The target is a heme NO-binding domain-containing protein from Halobacteriales.

Its sequence, which may cover just one domain, is: MHGIVLKGLKDFVVTHHGHEAWQAIQTEAGLKGKIYVPVTEYPDEEVMTLVGAASSITDTDVPDLLEEFGRFLVTPLLETYGVHVNKDWTGLELVANVEKYIHTSLRAKEISAYTPPELQSGWIESDRVGIIYDSDRKLCHFARGLMVGIGQYFNDPLRIEEPSCMHNGDNQCRFVVSRAGTI

The starting nanobody, numbered sequentially rather than by an antibody scheme, is: QVQLQESGGGLVQAGGSLRLSCAASEHTFNIFLVGWFRQAPGKEREFVAAIDLRDGELYYADSVKGRFTISRDNAKRTQYLQMSSLKPEDTAVYYCAAVGVVLDDGHIYDKFYWGQGTQVTVSS

Co-folded model of the target and the binder:
């Protein structure tokens, strides 16, 4: 997991629950005093251990926590990596290209010769985007949070339908994303 | 092209102090982090200190925390490493680093830019 995600998780917890909550979360996770450098890689299990501890300490379900975190993380991701985003795009157009800009930032730096894609995106229609999420990490709620946060960032609120999800026993999570119809 | 130039290395007695400087060319675009790494003989390059330019947050390796201070003059595009209470185990080549965001072959990734390094030797 890229260190920007772990730095983002710390910042999310500190913003919403304060420094004491973050220290308690690290202590419960067995990671007391660990510093997350945003350009370093960390084991995926560290992120999930911290999320589990945060869920317990903040009394927030893991799905809700991941969605809230995904919404929060959009701003720092776009401030760092958004320099190469097409400036003429809407929120929906960025979501249609999310694999190129967001997925790369969240992926491990070193990819093996064969690694299945975790997230795929593409236009279904001129105003609808299909998203397929298929990963052992089961981060569908985080992915949903990122897409909602993109809509908020661009002032282009998005409607997200989820016709299938791995958490409901399906083989993968599928999203259909469209504009919510606001101005 | 980004060019980083270190200065301020040298020989110092244990318990002494040194200040390293690193200046970047004006060709450094989209830099979001600057820092220092070091490499002792026969060891891998290791993280020492960094500044996240997005929010100003400072990072230190456990081995240098409380003894080293990183700072930056953004107008001069220069970062500094103030080293105090130096120990023989701090002996290494110290590398200035900058990290930027690049687009290559349709992919966005982190790009590390390195200086040539400056030798710091701490004698007992």
């Amino acid at each position: 997991m890229h260190g920007i995600v772990l730095k983002g998780l710390k910042d999310f917890v500190v913003t919403h629950h304060g420094h004491e909550a973050w220290q308690a979360i690290q202590t419960e996770a067995g990671l007391k005093g660990k510093i997350y450098v945003p350009v370093t890689e960390y084991p995926d299990e560290e992120v999930m251990t911290l999320v589990g501890a945060a869920s317990s300490i903040t009394d927030t379900d893991v799905p809700d926590l991941l969605e809230e975190f995904g919404r929060f993380l959009v701003t720092p991701l776009l401030e760092t990596y958004g320099v190469h985003v097409n400036k003429d795009w809407t929120g929906l157009e960025l979501v249609a290209n999310v694999e190129k800009y967001i997925h790369t930032s969240l992926r491990a730096k070193e990819i093996s010769a064969y690694t299945p894609p975790e997230l795929q995106s593409g236009w279904i229609e001129s105003d609808r985007v299909g998203i397929i999420y298929d990963s052992d990490r089961k981060l569908c709620h985080f992915a949903r949070g990122l897409m909602v946060g993109i809509g908020q960032y661009f002032n282009d609120p998005l409607r997200i339908e989820e016709p299938s999800c791995m958490h409901n026993g399906d083989n993968q999570c599928r999203f259909v994303v469209s504009r919510a119809g606001t101005i | 092209q980004v060019q980083l130039q270190e200065s301020g290395g040298g020989l110092v007695q244990a318990g002494g102090s040194l200040r390293l400087s690193c200046a970047a060319s004006e060709h450094t675009f989209n830099i979001f982090l600057v820092g220092w790494f070091r490499q002792a003989p026969g060891k891998e390059r290791e993280f020492v200190a960094a500044i996240d330019l997005r929010d100003g947050e400072l990072y230190y390796a456990d081995s240098v925390k409380g003894r080293f201070t990183i700072s930056r003059d953004n107008a001069k595009r220069t970062q500094y490493l103030q080293m105090s209470s130096l120990k023989p185990e701090d002996t290494a080549v110290y590398y200035c680093a900058a990290v930027g965001v690049v687009l290559d072959d349709g992919h966005i990734y982190d790009k590390f830019y390195w200086g040539q390094g400056t030798q710091v030797t701490v004698s007992s």

Every structure and every effect on binding here is a computed prediction, not a measurement.

We begin with p.Asp52Ala/p.Leu103Ile, a mutant expected to bind about as well as the starting design, our current lead. Asp52 in the binder's CDR2 only grazes target Lys7 and Pro38, and alanine makes no lasting contact. In CDR3, Ile103 rests on target His84 just as leucine does. Nearby, binder Arg54 trades its hydrogen bond to target Thr80 for packing on Glu79, binder Asp55 moves away from both target Lys7 and Asp11, and binder Val101 gains packing on His84. These shifts may cancel, and we keep the lead.

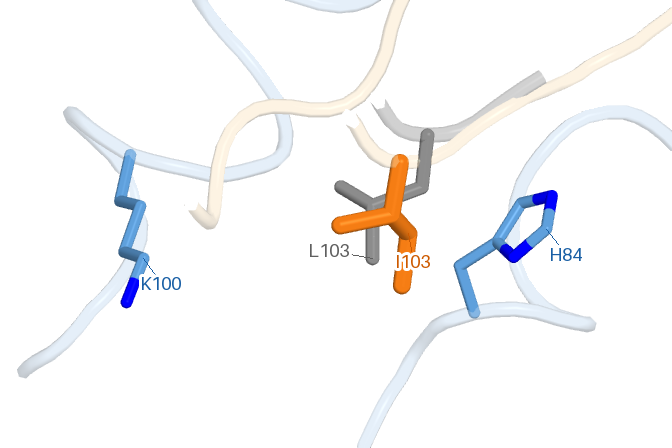
The p.Leu103Ile mutation beside target His84 and Lys100, with the old side chain in gray, the new one in orange and target residues in blue. In every panel, a dashed line is a polar contact in that particular model; the text goes by what most predictions agree on, which may be fewer bonds.

Now consider p.Asn30Gly, which is predicted to diminish binding. Asn30 in CDR1 lies against target Val83, and with glycine there the complex cannot be placed reliably. Glycine removes the side chain and frees the backbone, so a floppier CDR1 is one possible cause.

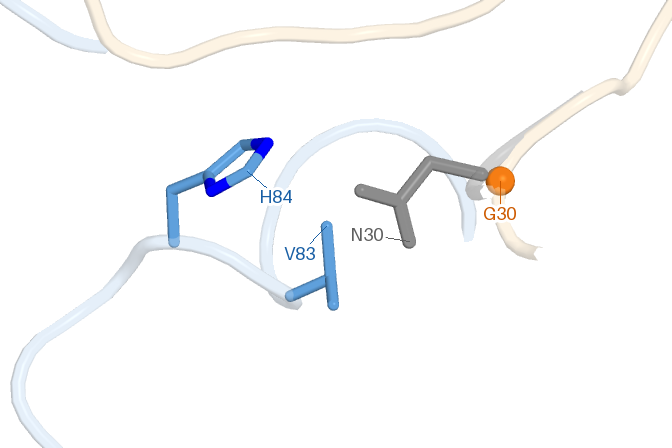
The p.Asn30Gly mutation near target Val83 and His84.

The modelled effect of p.Glu57Asp/p.Asp110Ile is detrimental. In the lead, CDR2's Glu57 forms salt bridges with target Lys7 and Lys10, while CDR3's Asp110 hydrogen-bonds to target His2 and Tyr81. The mutant has no trustworthy binding geometry. Aspartate has a shorter reach than glutamate, and an isoleucine side chain cannot hydrogen-bond, so either mutation could be responsible.

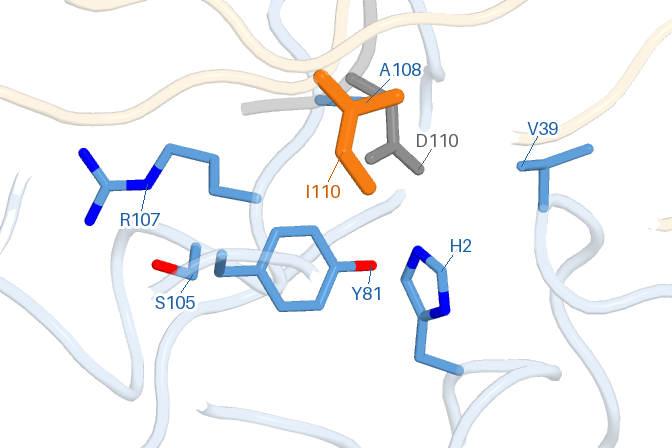
The p.Asp110Ile mutation, with target residues including His2, Val39 and Tyr81.

As a variant of the current lead, p.Leu33Phe is predicted to be a stronger binder. Leu33 in CDR1 sits on Pro38 and Val39 of a target loop. Phenylalanine keeps those contacts and reaches Val37 as well. A broad, nonpolar ring plausibly covers this hydrophobic stretch more fully, and we carry Phe33 forward in a new lead.

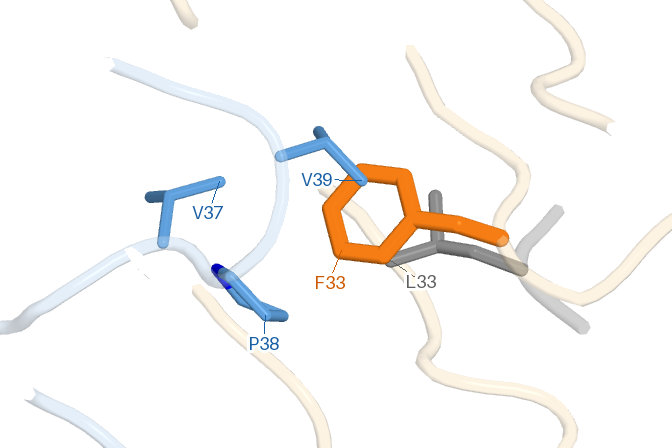
The p.Leu33Phe mutation beside target Val37, Pro38 and Val39.

Swapped into that lead, p.Phe33Leu/p.Ile108Asn impairs computed binding. Going back to leucine gives up target Val37. In CDR3, Ile108 nestles against target Tyr81, His84 and Tyr101. Asparagine stays against the latter two and hydrogen-bonds to the backbone of Tyr81 and Tyr101, while its own backbone bonds to target Ser105. Binder Val101, meanwhile, loses its backbone hydrogen bond to His84. We already know that leucine fares worse at 33, so we cannot convict Asn108, but its new bonds do not rescue the mutant.

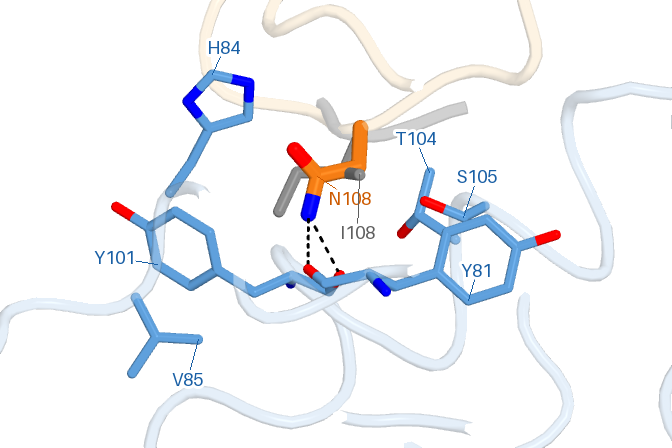
The p.Ile108Asn mutation among target residues including Tyr81, His84, Tyr101 and Ser105.

Given p.Phe33Tyr, the nanobody is expected to fall short of the current lead. Phenylalanine's fit across target Val37, Pro38 and Val39 gives way to an uncertain placement of the binder. The only addition is a hydroxyl, which may be too polar or too long for this surface.

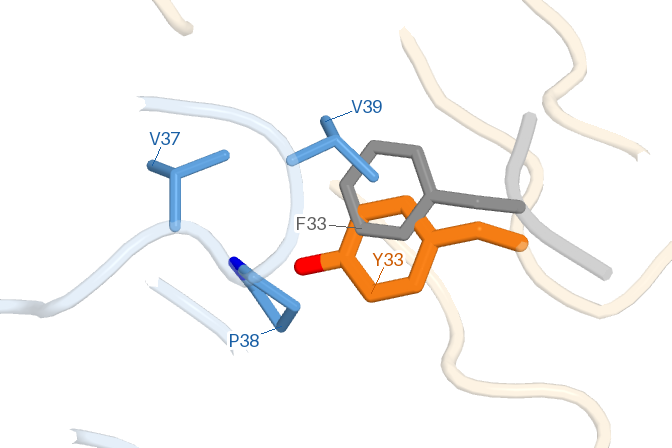
The p.Phe33Tyr mutation next to target Val37, Pro38 and Val39.

Next we examine p.Val101Phe, and predicted binding is greatly diminished. Val101 in CDR3 tucks against target Thr80, Tyr81 and His84, and its backbone hydrogen-bonds to His84. With phenylalanine, no dependable complex emerges. The likely reading is that a spot suited to compact valine cannot take a ring without disturbing its surroundings.

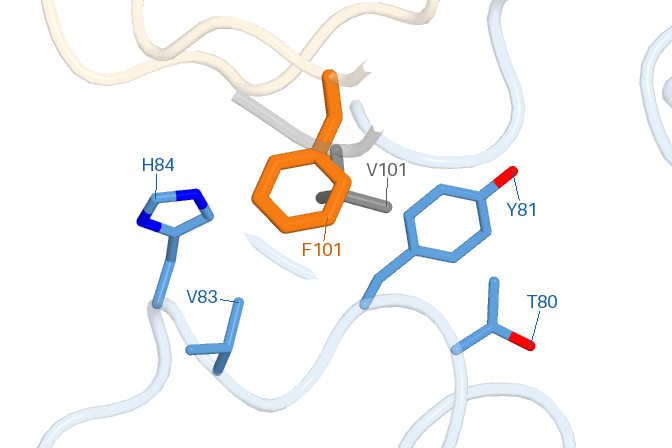
The p.Val101Phe mutation amid target Thr80, Tyr81, Val83 and His84.

The computed effect of p.Arg54Lys/p.Tyr109Arg is favorable. Arg54 in CDR2 leans on target Thr80 and hydrogen-bonds to it, whereas lysine bonds to the backbone of target Glu79. In CDR3, Tyr109 merely brushes target Ser105 and Arg107, and arginine finds no steady partner. Lysine's amino group may suit the backbone carbonyl on that helix, but we cannot divide the credit. Both mutations enter the lead.

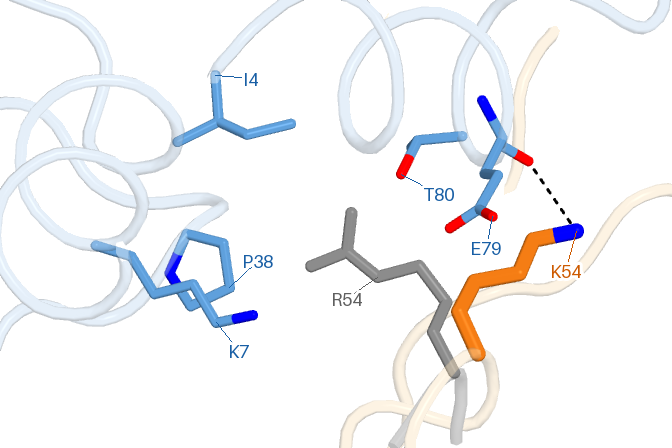
The p.Arg54Lys mutation, with target residues including Lys7, Glu79 and Thr80.

Compared with this lead, p.Tyr59Glu is modelled as a weaker binder. Tyr59 in CDR2 lies on target Pro38, while glutamate touches Ile35 instead. Binder Asp52 picks up a salt bridge with target Lys7, yet that is not enough. Aromatic rings pack well on proline, and losing that pairing probably costs more than the added charge returns.

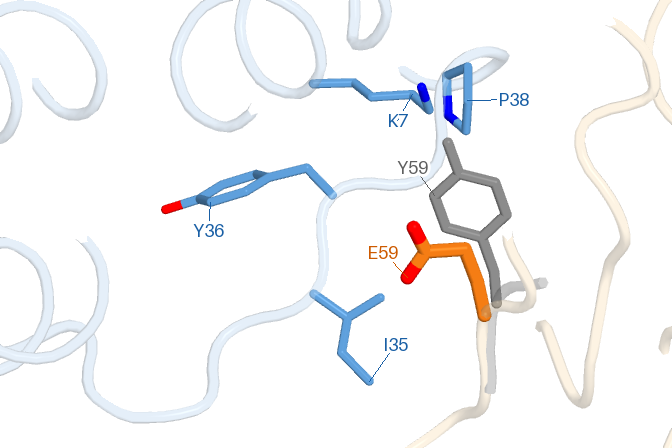
The p.Tyr59Glu mutation near target Lys7, Ile35, Tyr36 and Pro38.

Introducing p.Asn30Thr leaves predicted binding essentially unaltered. Threonine only skims target Val83, where asparagine packs against it. So that contact seems to be worth little in itself, and glycine's problem may indeed lie in the backbone. The lead keeps asparagine.

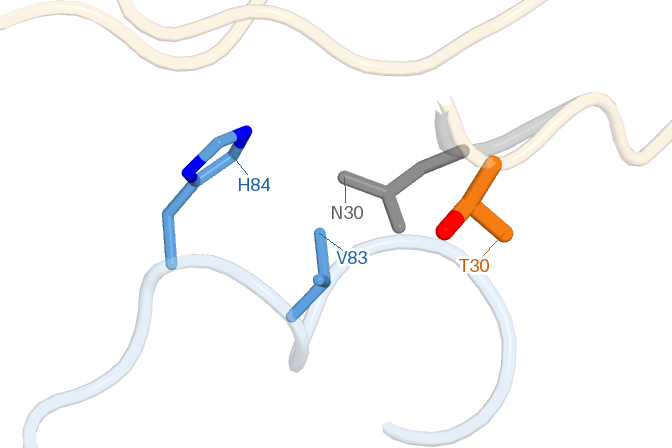
The p.Asn30Thr mutation beside target Val83 and His84.

With p.Arg109His/p.Asp110Ile, the mutant is expected to fall far short of the current lead. Binder Arg109 has no stable contact to lose, but Asp110 again surrenders its hydrogen bonds to target His2 and Tyr81, and again the binding geometry is unresolved. Isoleucine at 110 is the common thread in both such mutants. That makes it the main suspect, although we never see it alone.

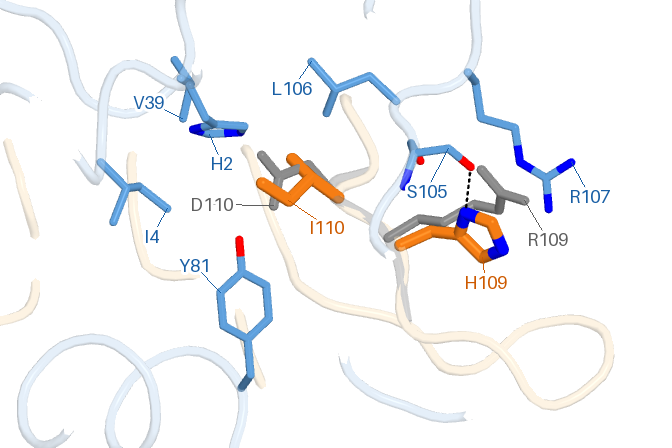
The p.Arg109His/p.Asp110Ile mutations, with target residues including His2, Tyr81, Ser105 and Arg107.

Turning to p.Phe32Trp/p.Asp52Asn, we find modelled binding enhanced. Phe32 in CDR1 spans target Val39 and Thr80, and tryptophan extends the coverage to Pro38. Asn52, like aspartate, stays at the fringe of target Lys7 and Pro38, and binder His107 gains a contact with target Thr104. The larger ring is the natural explanation, though removing the charge at 52 may matter too. We carry both mutations forward.

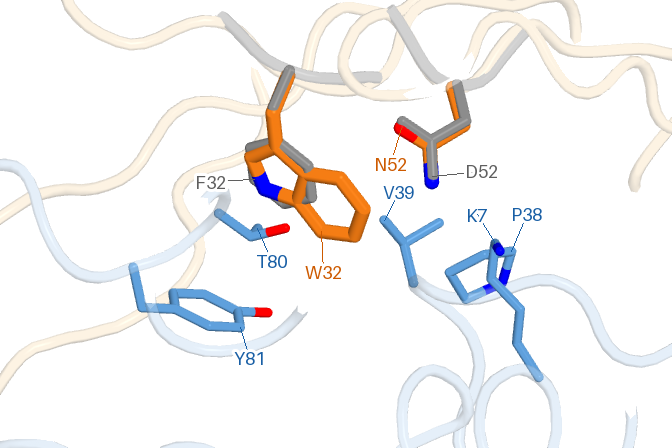
The p.Phe32Trp/p.Asp52Asn mutations, with target residues including Lys7, Pro38, Val39 and Thr80.

The predicted effect of p.Phe33Trp is unfavorable. Tryptophan still touches target Val37 and Val39, but it loses Pro38 between them. This position seems to select for shape, with leucine covering too little and both tyrosine and tryptophan fitting less well than phenylalanine.

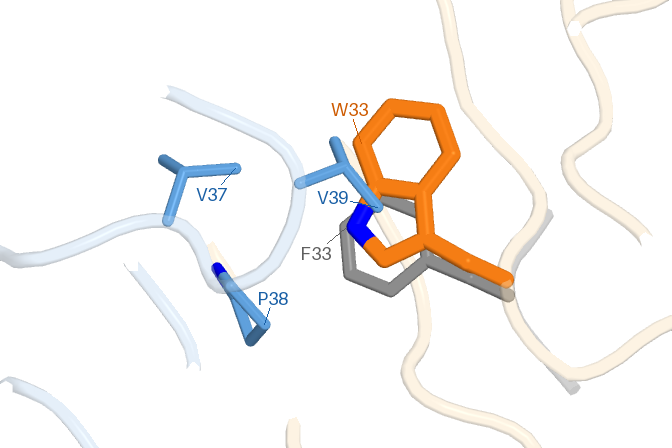
The p.Phe33Trp mutation against target Val37, Pro38 and Val39.

As a variant of the current lead, p.Asn30Tyr is computed to bind more strongly. Tyrosine keeps asparagine's contact with target Val83, adds packing on Thr80, and hydrogen-bonds to the backbone of Glu79 and Thr80. Binder Lys54 comes off Thr80, while binder Ile108 gains a backbone-to-backbone bond with target Lys100. Tyrosine apparently has the length to deliver a hydroxyl to a helix that the smaller residues do not reach. This mutant becomes the lead.

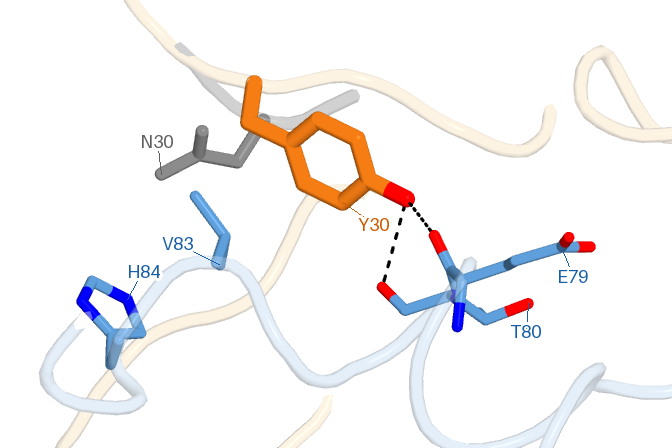
The p.Asn30Tyr mutation beside target Glu79, Thr80, Val83 and His84.

Placed in that lead, p.Thr28Asn/p.His107Tyr impairs predicted binding. Neither threonine nor asparagine at CDR1 position 28 holds a contact with the target. In CDR3, His107 rests on target Arg107, and tyrosine settles on target Thr104 instead. This exchange does not clearly explain the loss, and we keep neither mutation.

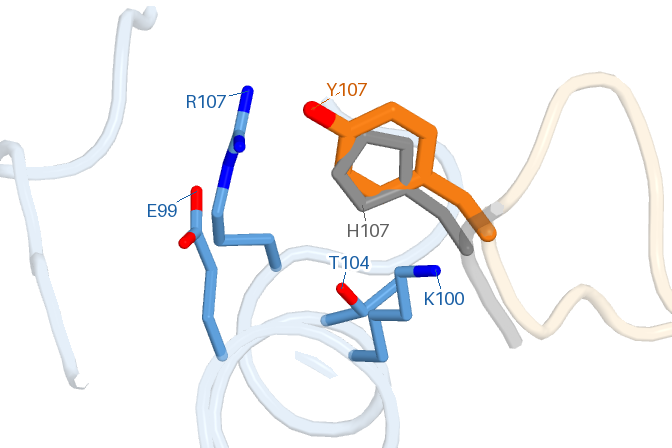
The p.His107Tyr mutation near target Glu99, Lys100, Thr104 and Arg107.

Given p.Tyr59Phe/p.Val101Tyr, the nanobody is expected to trail the current lead by a wide margin. Binder Phe59 keeps target Pro38 and adds Lys7. Binder Tyr101 packs on target Thr80, Tyr81, Val83 and His84 and hydrogen-bonds to the Thr80 backbone, which looks attractive. But valine's backbone bond to His84 is gone, and binder Tyr30 loses both its packing on Thr80 and its hydrogen bonds to the helix. The tyrosines seem to compete for space. Given what phenylalanine does at 101, bulk there is the likelier cause, though we cannot clear Phe59.

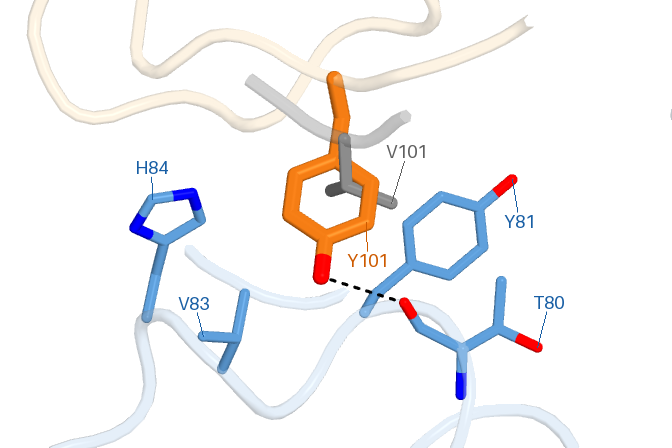
The p.Val101Tyr mutation among target Thr80, Tyr81, Val83 and His84.

The best design overall is therefore p.Asn30Tyr/p.Phe32Trp/p.Leu33Phe/p.Asp52Asn/p.Arg54Lys/p.Tyr109Arg. It is predicted to bind far better than the starting nanobody, through a confidently modelled interface.

Its sequence is: QVQLQESGGGLVQAGGSLRLSCAASEHTFYIWFVGWFRQAPGKEREFVAAINLKDGELYYADSVKGRFTISRDNAKRTQYLQMSSLKPEDTAVYYCAAVGVVLDDGHIRDKFYWGQGTQVTVSS

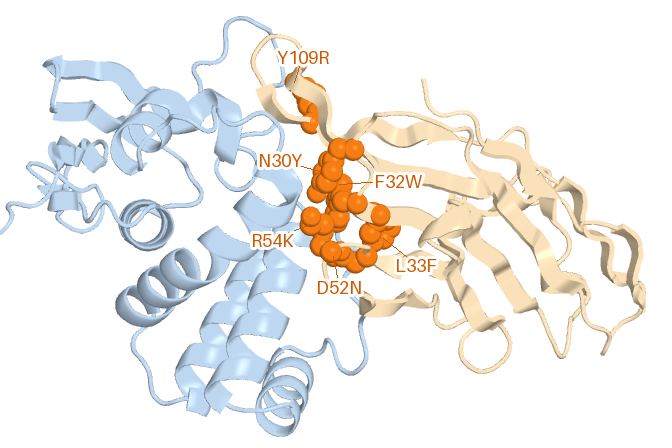
The whole final complex, with the target in pale blue, the binder in pale orange and the side chains that differ from the start as orange spheres.

So what does this target want from a binder? On its Val37–Pro38–Val39 loop, the predictions favor well-fitted aromatic rings: phenylalanine at binder position 33, tyrosine at 59 and probably tryptophan at 32, supported by the untested Phe47, Val99 and Phe112. At target Glu79 and Thr80, they favor long side chains that donate hydrogen bonds to the backbone, with tyrosine at binder position 30 and possibly lysine at 54.

Around target Tyr81 and His84, they favor a compact valine at binder position 101. The best design also keeps aliphatic residues at 103 and 108, and Asp110 bonded to target His2 and Tyr81. Its acidic Asp55 and Glu57 face target Lys7, with Glu57 also reaching Lys10, although both lie near the like charge of target Asp11 and neither is tested alone.

The predictions argue against glycine at binder position 30, tyrosine or tryptophan at 33, glutamate at 59, an aromatic ring at 101 and, less directly, isoleucine at 110. They favor a larger side chain only where it adds contact without crowding out what is already there.